Variants of a minibinder against a Prevotella DNA alkylation repair enzyme

Target sequence: MDLRSRLAKRIYREEVKQLASMAQSSFNDREFDEFFQLLYDEETRVSENVAWIMSCFNKDGRKRLINKKHLIIAEVMNTSSTTKARLLLTTLLRQPFSKEEITTPFLDFCLDNITNIAQPVAIKSLSIYVSYQQCRFFPELLQELEAILHTYDGIPLSPGMKCARTKVLQAIKKSKKKSIQQ

Starting binder sequence: NIIAEMIDTVSEEIAATMRAISKVQELDEEDPDNEELEELDDELWEIFVILLGIYDRLEKIYRAQ

The two are predicted to dock like this:
Amino acid sequence: MDLRSRLAKRIYREEVKQLASMAQSSFNDREFDEFFQLLYDEETRVSENVAWIMSCFNKDGRKRLINKKHLIIAEVMNTSSTTKARLLLTTLLRQPFSKEEITTPFLDFCLDNITNIAQPVAIKSLSIYVSYQQCRFFPELLQELEAILHTYDGIPLSPGMKCARTKVLQAIKKSKKKSIQQ
Amino acid sequence: NIIAEMIDTVSEEIAATMRAISKVQELDEEDPDNEELEELDDELWEIFVILLGIYDRLEKIYRAQ
């Protein structure tokens, strides 16, 4: 069965999990690279289904994405599909950032999403989590993220935004406690 | 009103799922190489993101009415 032809059709969560398992452990490097290239397919359903499969990877699959993280970052900033962006942000969320991987364009993209009223709740909420994963290495950036989150003080939030804001503010507070602890 | 009720239900599930994620992360700190906890964390995050997407779709439907 041709993988692209299958991904051009509606698939369900159970098959996505099976495809994720295959891509993680059964594909050789060439098959994995061919699978990854479908992220750029002109057919939106194909590219969104690739993003969905990657978002379901466990630690073994995430290891296979280590050298492709910069490509995923570029694609999340480039896509006009909010479904694809949501799934790629989910994939990146599960890929911990090292200090050396943090770039200004992607950090600004994530921070700008938080306050962009045109973005879906999922994109805004995931951007809060991914912003924290980048900012946590730099006290000045943590302060910037904290200030952005406090612009929502007293403002009713969607449940996704409320969850993300609460959890990240708690993580920032815990980080401050740890740094002053003797 | 049915769409509004569905939004309320999904909102509760979003909050409950994040609470579950937080609890799993506490357990994972105590047992960091437990593959069952890692798998549960992966599954809960998947559910959380699905719920966020459903919320966005329900809001879109609600606004169209």
């Amino acid at each position: 069965m041709d993988l692209r032809s299958r991904l051009a059709k509606r698939i369900y969560r159970e098959e996505v999990k099976q495809l994720a398992s295959m891509a993680q452990s059964s594909f050789n490097d060439r098959e994995f690279d061919e699978f990854f290239q479908l992220l750029y397919d002109e057919e939106t359903r194909v590219s969104e289904n690739v993003a969905w499969i990657m978002s379901c990877f466990n630690k073994d699959g995430r290891k296979r994405l280590i050298n492709k993280k910069h490509l995923i970052i570029a694609e999340v900033m480039n896509t006009s599909s909010t479904t694809k962006a949501r799934l790629l942000l989910t994939t990146l969320l599960r890929q911990p950032f090292s200090k050396e991987e943090i770039t200004t364009p992607f950090l600004d993209f994530c921070l700008d999403n938080i306050t962009n009223i045109a973005q879906p709740v999922a994109i805004k909420s995931l951007s809060i989590y991914v912003s924290y994963q980048q900012c946590r290495f730099f006290p000045e950036l943590l302060q910037e993220l904290e200030a952005i989150l406090h612009t929502y003080d007293g403002i009713p939030l969607s449940p996704g935004m409320k969850c993300a804001r609460t959890k990240v503010l708690q993580a920032i507070k815990k980080s401050k406690k740890k740094s002053i602890q003797q | 009103n049915i769409i509004a009720e569905m939004i309320d239900t999904v909102s509760e599930e979003i909050a409950a799922t994040m609470r579950a994620i937080s609890k799993v992360q506490e357990l994972d700190e105590e047992d960091p190489d437990n593959e069952e906890l890692e798998e549960l964390d992966d599954e809960l995050w998947e559910i959380f993101v699905i719920l966020l997407g459903i919320y966005d779709r329900l809001e879109k439907i609600y606004r169209a009415q």

All structures and mutation effects described here are computational predictions, assessed at the binding interface rather than measured.

The first candidate, E38Q+E46D, is predicted to be harmful relative to the starting design. In the binder's second helix, Glu38 forms a salt bridge with target Lys59, whereas the uncharged Gln38 has no stable partner. Binder Asp46, although shorter than glutamate, still pairs with target Arg13 and Lys17. The lost charge at position 38 is a plausible cause, but neither mutation is tested alone.

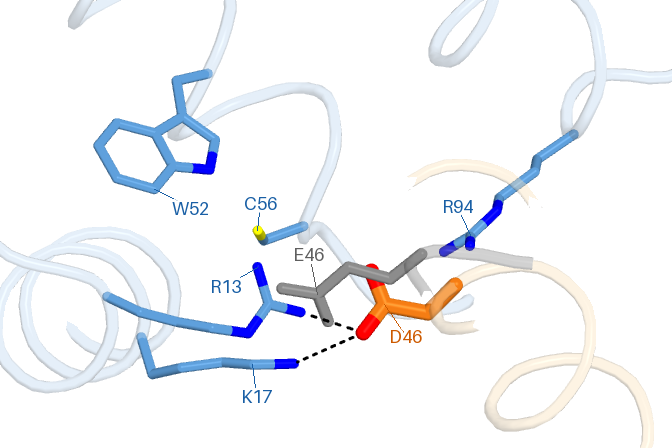
E46D near target Arg13, Lys17 and Cys56, with the old side chain in gray, the new one in orange and target residues in blue. Throughout, dashed lines are the polar contacts of just the one model drawn; some don't hold up in repeat predictions, and the text doesn't count them.

I14M+S22D, in the first helix, is predicted to be strongly deleterious. Binder Ile14 rests against target Pro159, while the more flexible methionine only grazes Pro159, Gly160 and Cys163. Asp22 turns a hydrogen bond with target Lys167 into a salt bridge, but binder Asp41 and Glu46 lose their bridges to target Arg94 and Arg13, respectively, suggesting that the disturbance spreads across the interface.

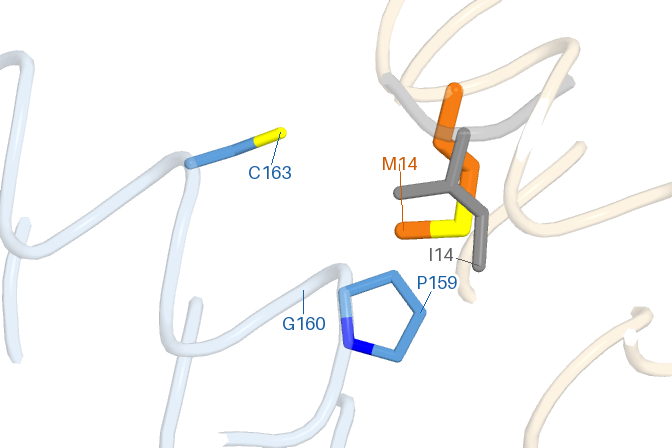
I14M beside target Pro159, Gly160 and Cys163.

For F48W+G53Q, the predicted effect is harmful. Both mutations add bulk to the second helix. Trp48 keeps phenylalanine's contact with target Tyr129 but exchanges Cys163 for Gly160, and Gln53 leans on target Arg86, which glycine hardly reaches. Binder Tyr55 and Asp56 lose their packing against target Val121 and Pro120, respectively, perhaps because the larger side chains hold this stretch of helix away.

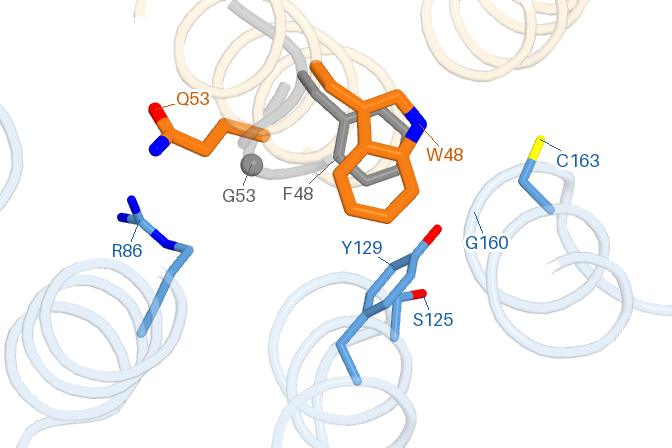
F48W+G53Q with target Arg86, Tyr129, Gly160 and Cys163.

E39T+D56T is also predicted to be deleterious. Binder position 39 has no lasting target contact in either form. Asp56 lies against target Pro120 and Val121 and hydrogen-bonds to the backbone of Val121 and Ala122, whereas Thr56 bonds to target Arg86 instead. The binder shifts, gaining some contacts but losing those of its Met18 and Gln25 with target Lys167. Releasing the backbone anchor may underlie the penalty.

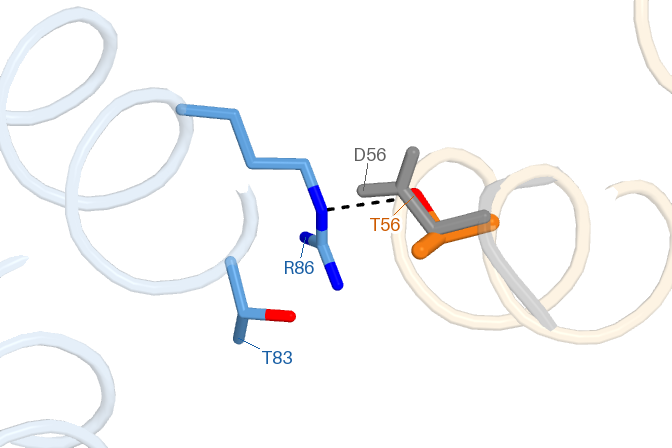
D56T near target Thr83 and Arg86, with the old binder laid onto the new pose.

The single mutation D42E is predicted to be harmful. This second-helix residue keeps its salt bridges with target Arg62 and Arg94, and the longer side chain also reaches Asn58 and the Lys59 backbone. However, the binder moves, and its first helix gains contacts around target Pro159 and Gly160 while Ile14 leaves Pro159 and Met18 and Gln25 leave Lys167. That rearrangement may outweigh the local gains.

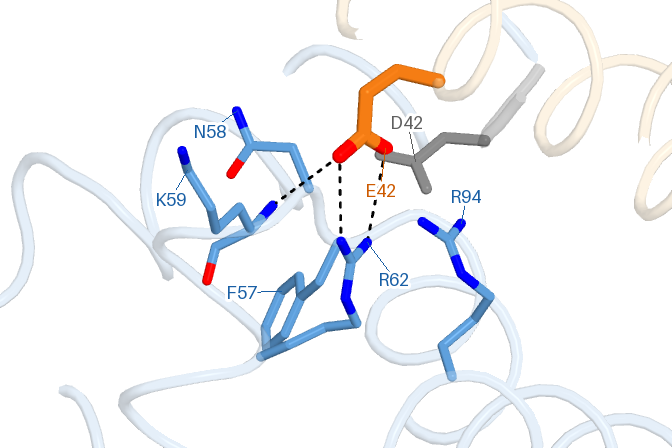
D42E among target Asn58, Lys59, Arg62 and Arg94.

E39Q is predicted to be neutral. Neither glutamate nor glutamine at this second-helix position engages the target consistently, which probably explains why removing the charge matters little. The starting sequence remains the best design so far.

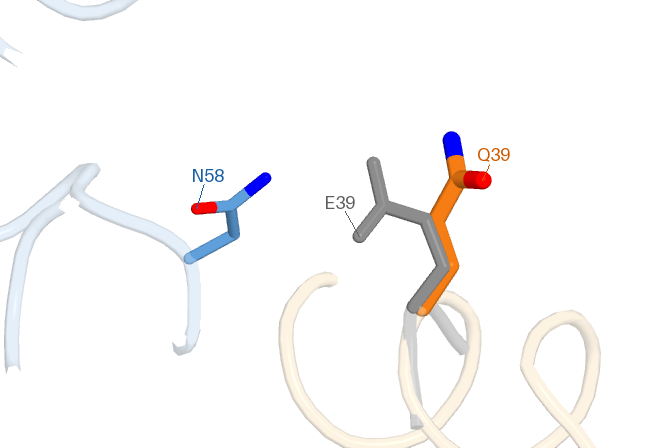
E39Q shown with target Asn58.

D8Y is predicted to be strongly beneficial and becomes the best design so far. Early in the first helix, Asp8 has no regular partner, but Tyr8 packs against target Pro159. Aromatic faces pair well with proline rings, a likely reason for the gain. The binder also resettles: its Ser11 hydrogen-bonds to the target Gly160 backbone, and its Glu12 and Ala15 meet target Pro159 and Cys163, respectively. In exchange, binder Ile14, Gln25 and Glu29 give up contacts with target Pro159, Lys167 and Lys174.

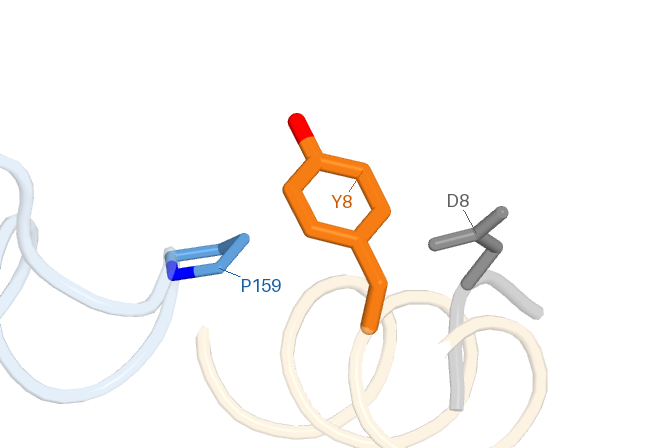
D8Y beside target Pro159.

On this new background, S11D+W45M is predicted to be very harmful. Binder Asp11 retains serine's contacts and adds a hydrogen bond to target Ser158. In the second helix, Trp45 spans target Thr90, Leu93 and Arg94, but the slimmer methionine reaches only Arg94. Packing between binder Leu52 and target Leu126 also disappears. Loss of the broad indole ring is the likelier cause, although the mutations are not separated.

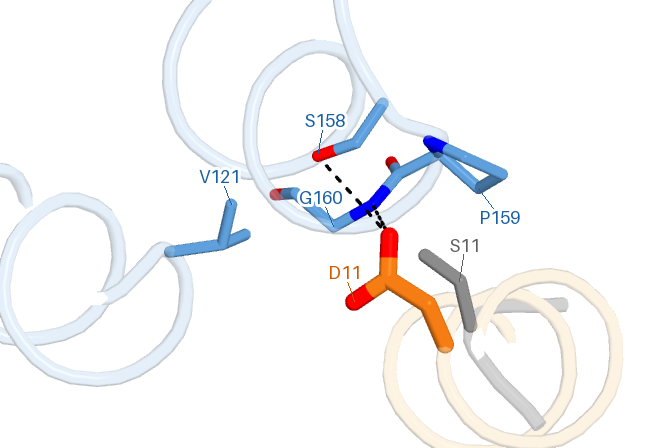
S11D with target Ser158, Pro159 and Gly160.

L52T+D56M is predicted to be helpful, and both mutations are carried forward with Tyr8. Beforehand, binder Leu52 touches target Arg86 and Leu126, and Asp56, in the shifted pose, forms a salt bridge with Arg86. Afterwards, Thr52 and the backbone of binder Val49 hydrogen-bond to that arginine, while Met56 settles among target Thr82, Thr83, Arg86 and Pro120. The pair may be complementary, with threonine supplying a polar partner as methionine extends the packing.

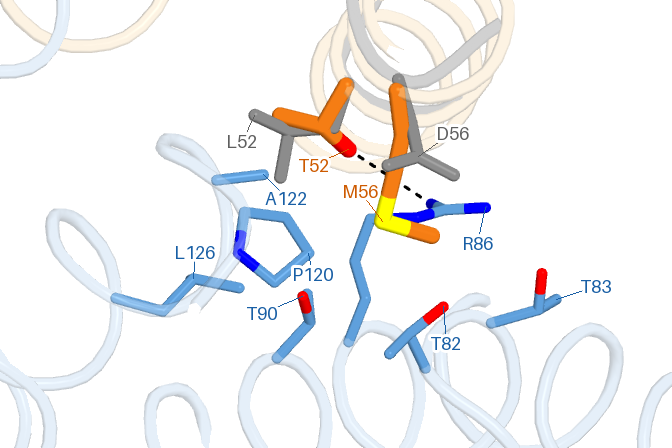
L52T+D56M with target Thr82, Thr83, Arg86, Pro120 and Leu126.

W45L is predicted to be strongly deleterious. Like methionine, leucine keeps contact with target Arg94 but not Thr90 or Leu93, and neighbouring binder Glu46 comes away from target Cys56. This single mutation isolates the importance of Trp45 and suggests that a hydrophobic side chain is insufficient here unless it is also broad enough to cover the patch.

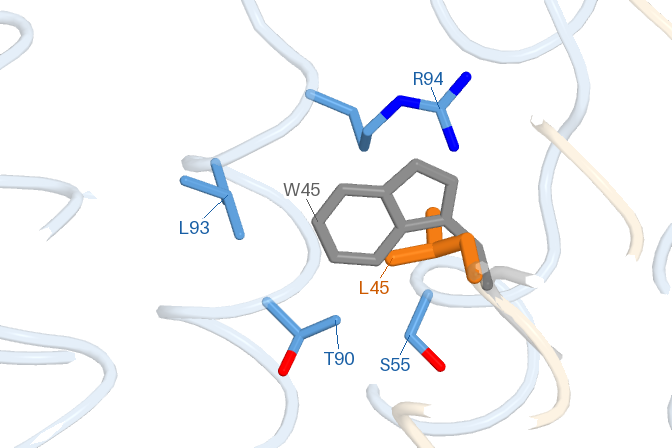
W45L facing target Thr90, Leu93 and Arg94.

R63E is predicted to be harmless, but brings no gain and is not kept. Near the binder's C-terminus, Arg63 only brushes target Ile117 and Gln119, and glutamate makes no persistent contact. Binder Met56 loses touch with target Thr83 at no evident cost. The charge reversal is probably tolerated because the position is peripheral in this design.

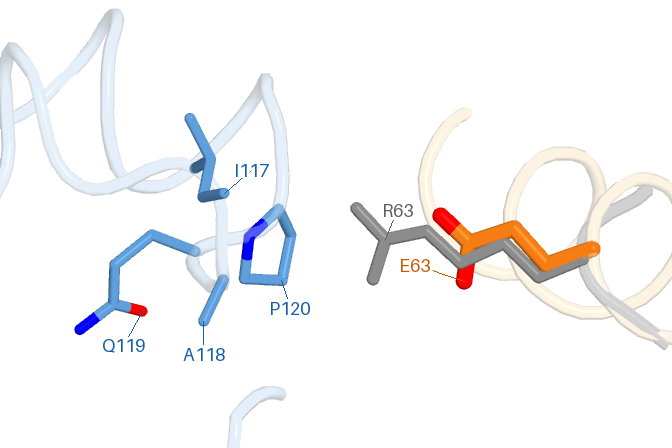
R63E near target Ile117, Ala118, Gln119 and Pro120.

A15S+M18W, in the first helix, is predicted to be very harmful. Ser15 preserves alanine's packing against target Pro159 and Cys163 and adds hydrogen bonds to the Pro159 and Gly160 backbone. Trp18 keeps methionine's contact with target Tyr129, hydrogen-bonds to it, and trades Cys163 for Leu93. Binder Ser22, Glu46 and Met56 lose contacts with target Lys167, Cys56 and Thr83, respectively, but these changes do not readily explain so large a penalty.

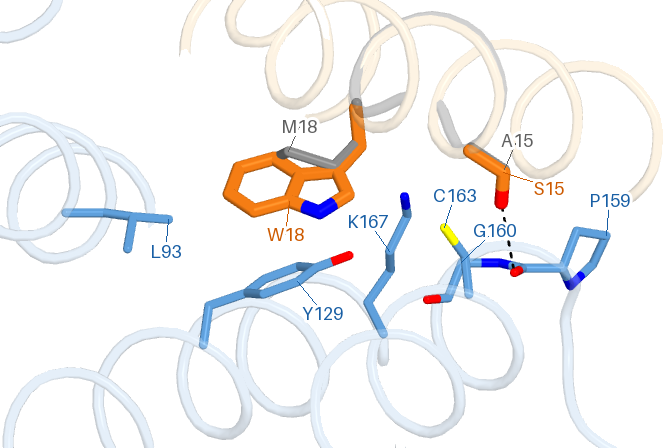
A15S+M18W with target Leu93, Tyr129, Pro159, Gly160 and Cys163.

The combination W45Q+E59F is predicted to be severely deleterious. The binder can no longer be placed reliably, so no new contacts can be assigned. The mutations remove the Trp45 ring and replace Glu59, which lies against target Pro120 and Val121 and hydrogen-bonds to the Val121 backbone. The result agrees with the other Trp45 replacements, though phenylalanine's inability to make that side-chain bond may contribute.

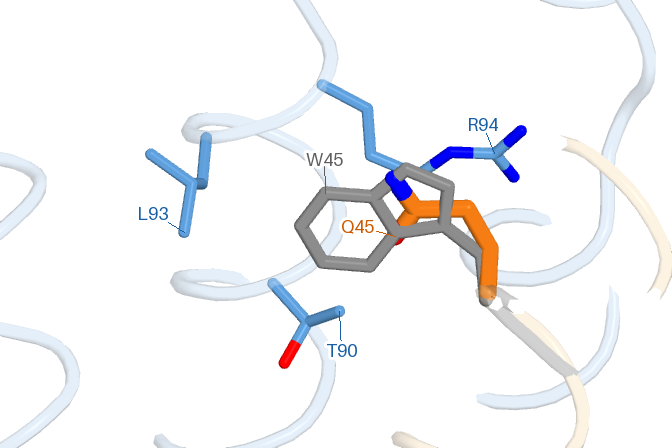
W45Q laid onto the earlier design's pose, with target Thr90, Leu93 and Arg94.

T52I+E59M is likewise predicted to be strongly harmful, and its binding geometry is uncertain. Both mutations make polar second-helix residues nonpolar, removing the hydroxyl that bonds to target Arg86 and the carboxylate that bonds to the target Val121 backbone. These interactions may help position the helix, but their separate contributions are unresolved.

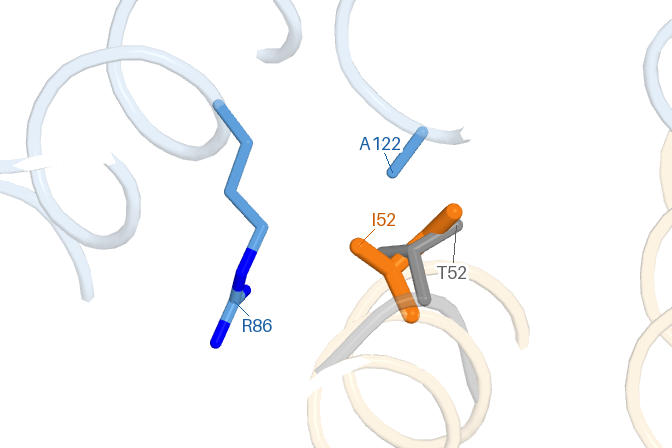
T52I shown with target Arg86 and Ala122.

S22W+Y55D is predicted to be beneficial and becomes the best design so far. Binder Ser22 offers only a hydrogen bond to target Lys167, whereas Trp22 lies across Tyr129, Cys163 and Lys167. Binder Tyr55 packs against target Val121, which Asp55 scarcely reaches, and binder Arg63 gains a hydrogen bond to the target Ile117 backbone. The surface covered by tryptophan plausibly outweighs the lost tyrosine contact, although only the pair can be credited.

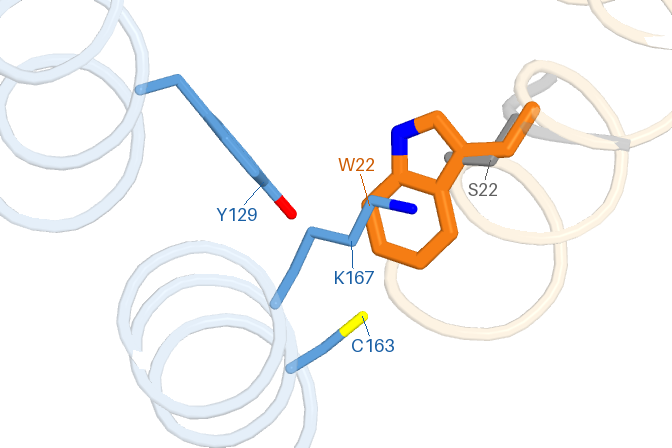
S22W with target Tyr129, Cys163 and Lys167.

E59K is predicted to be deleterious and is not retained. Lysine only skims target Val121, giving up glutamate's packing against Pro120 and Val121 and its backbone hydrogen bond. Bonds from binder Ser11 and Arg63 to target Ser158 and Ile117, respectively, also disappear. Lysine's charged amine cannot accept a hydrogen bond from a backbone amide, which may explain the mismatch.

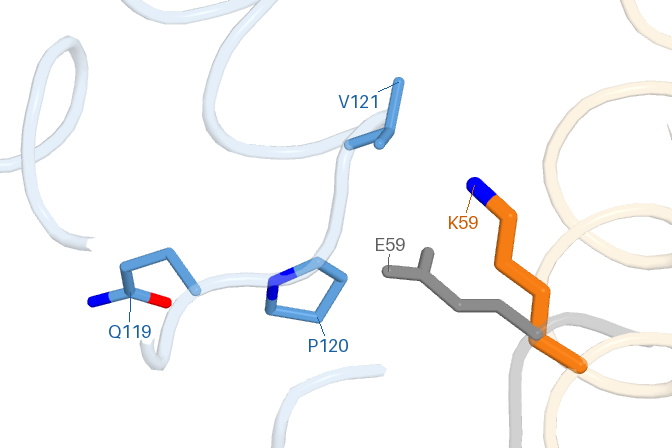
E59K near target Gln119, Pro120 and Val121.

The best design overall carries D8Y+S22W+L52T+Y55D+D56M. Together these mutations are predicted to be strongly beneficial relative to the start, and the interface is modelled with confidence.

Final binder sequence: NIIAEMIYTVSEEIAATMRAIWKVQELDEEDPDNEELEELDDELWEIFVILTGIDMRLEKIYRAQ

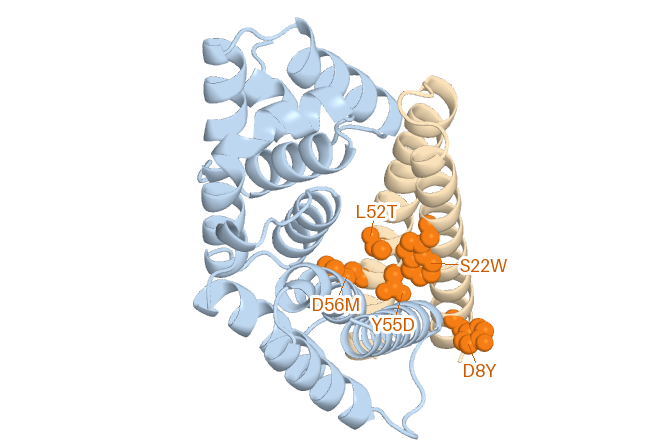
The final complex, with the target in pale blue, the binder in pale orange and side chains that differ from the start as orange spheres.

On the binder's first helix, the predictions favor an aromatic ring at position 8 against target Pro159, the clearest individual gain. Tryptophan at 22, tested together with Asp55, is favored over target Tyr129, Cys163 and Lys167. Between these rings, the preferred design retains small residues at 11 and 15 and methionine at 18.

On the second helix, the predictions favor tryptophan at 45 across target Thr90, Leu93 and Arg94, with phenylalanine nearby at 48. Acidic residues at 38, 41, 42 and 46 complement target Lys59, Arg94, Arg62 and Lys17, with aspartate preferred to glutamate at 42. Further along, the favored arrangement pairs a small hydroxyl side chain at 52 with methionine at 56 around target Arg86, and keeps glutamate at 59 for the target Val121 backbone. Binder positions 39 and 63 tolerate the single mutations tried. The predictions argue against shrinking Trp45, reversing the charge at 59, making both 52 and 59 nonpolar, or enlarging the pairs 15 and 18 or 48 and 53 as tested here, where new local contacts come with losses elsewhere.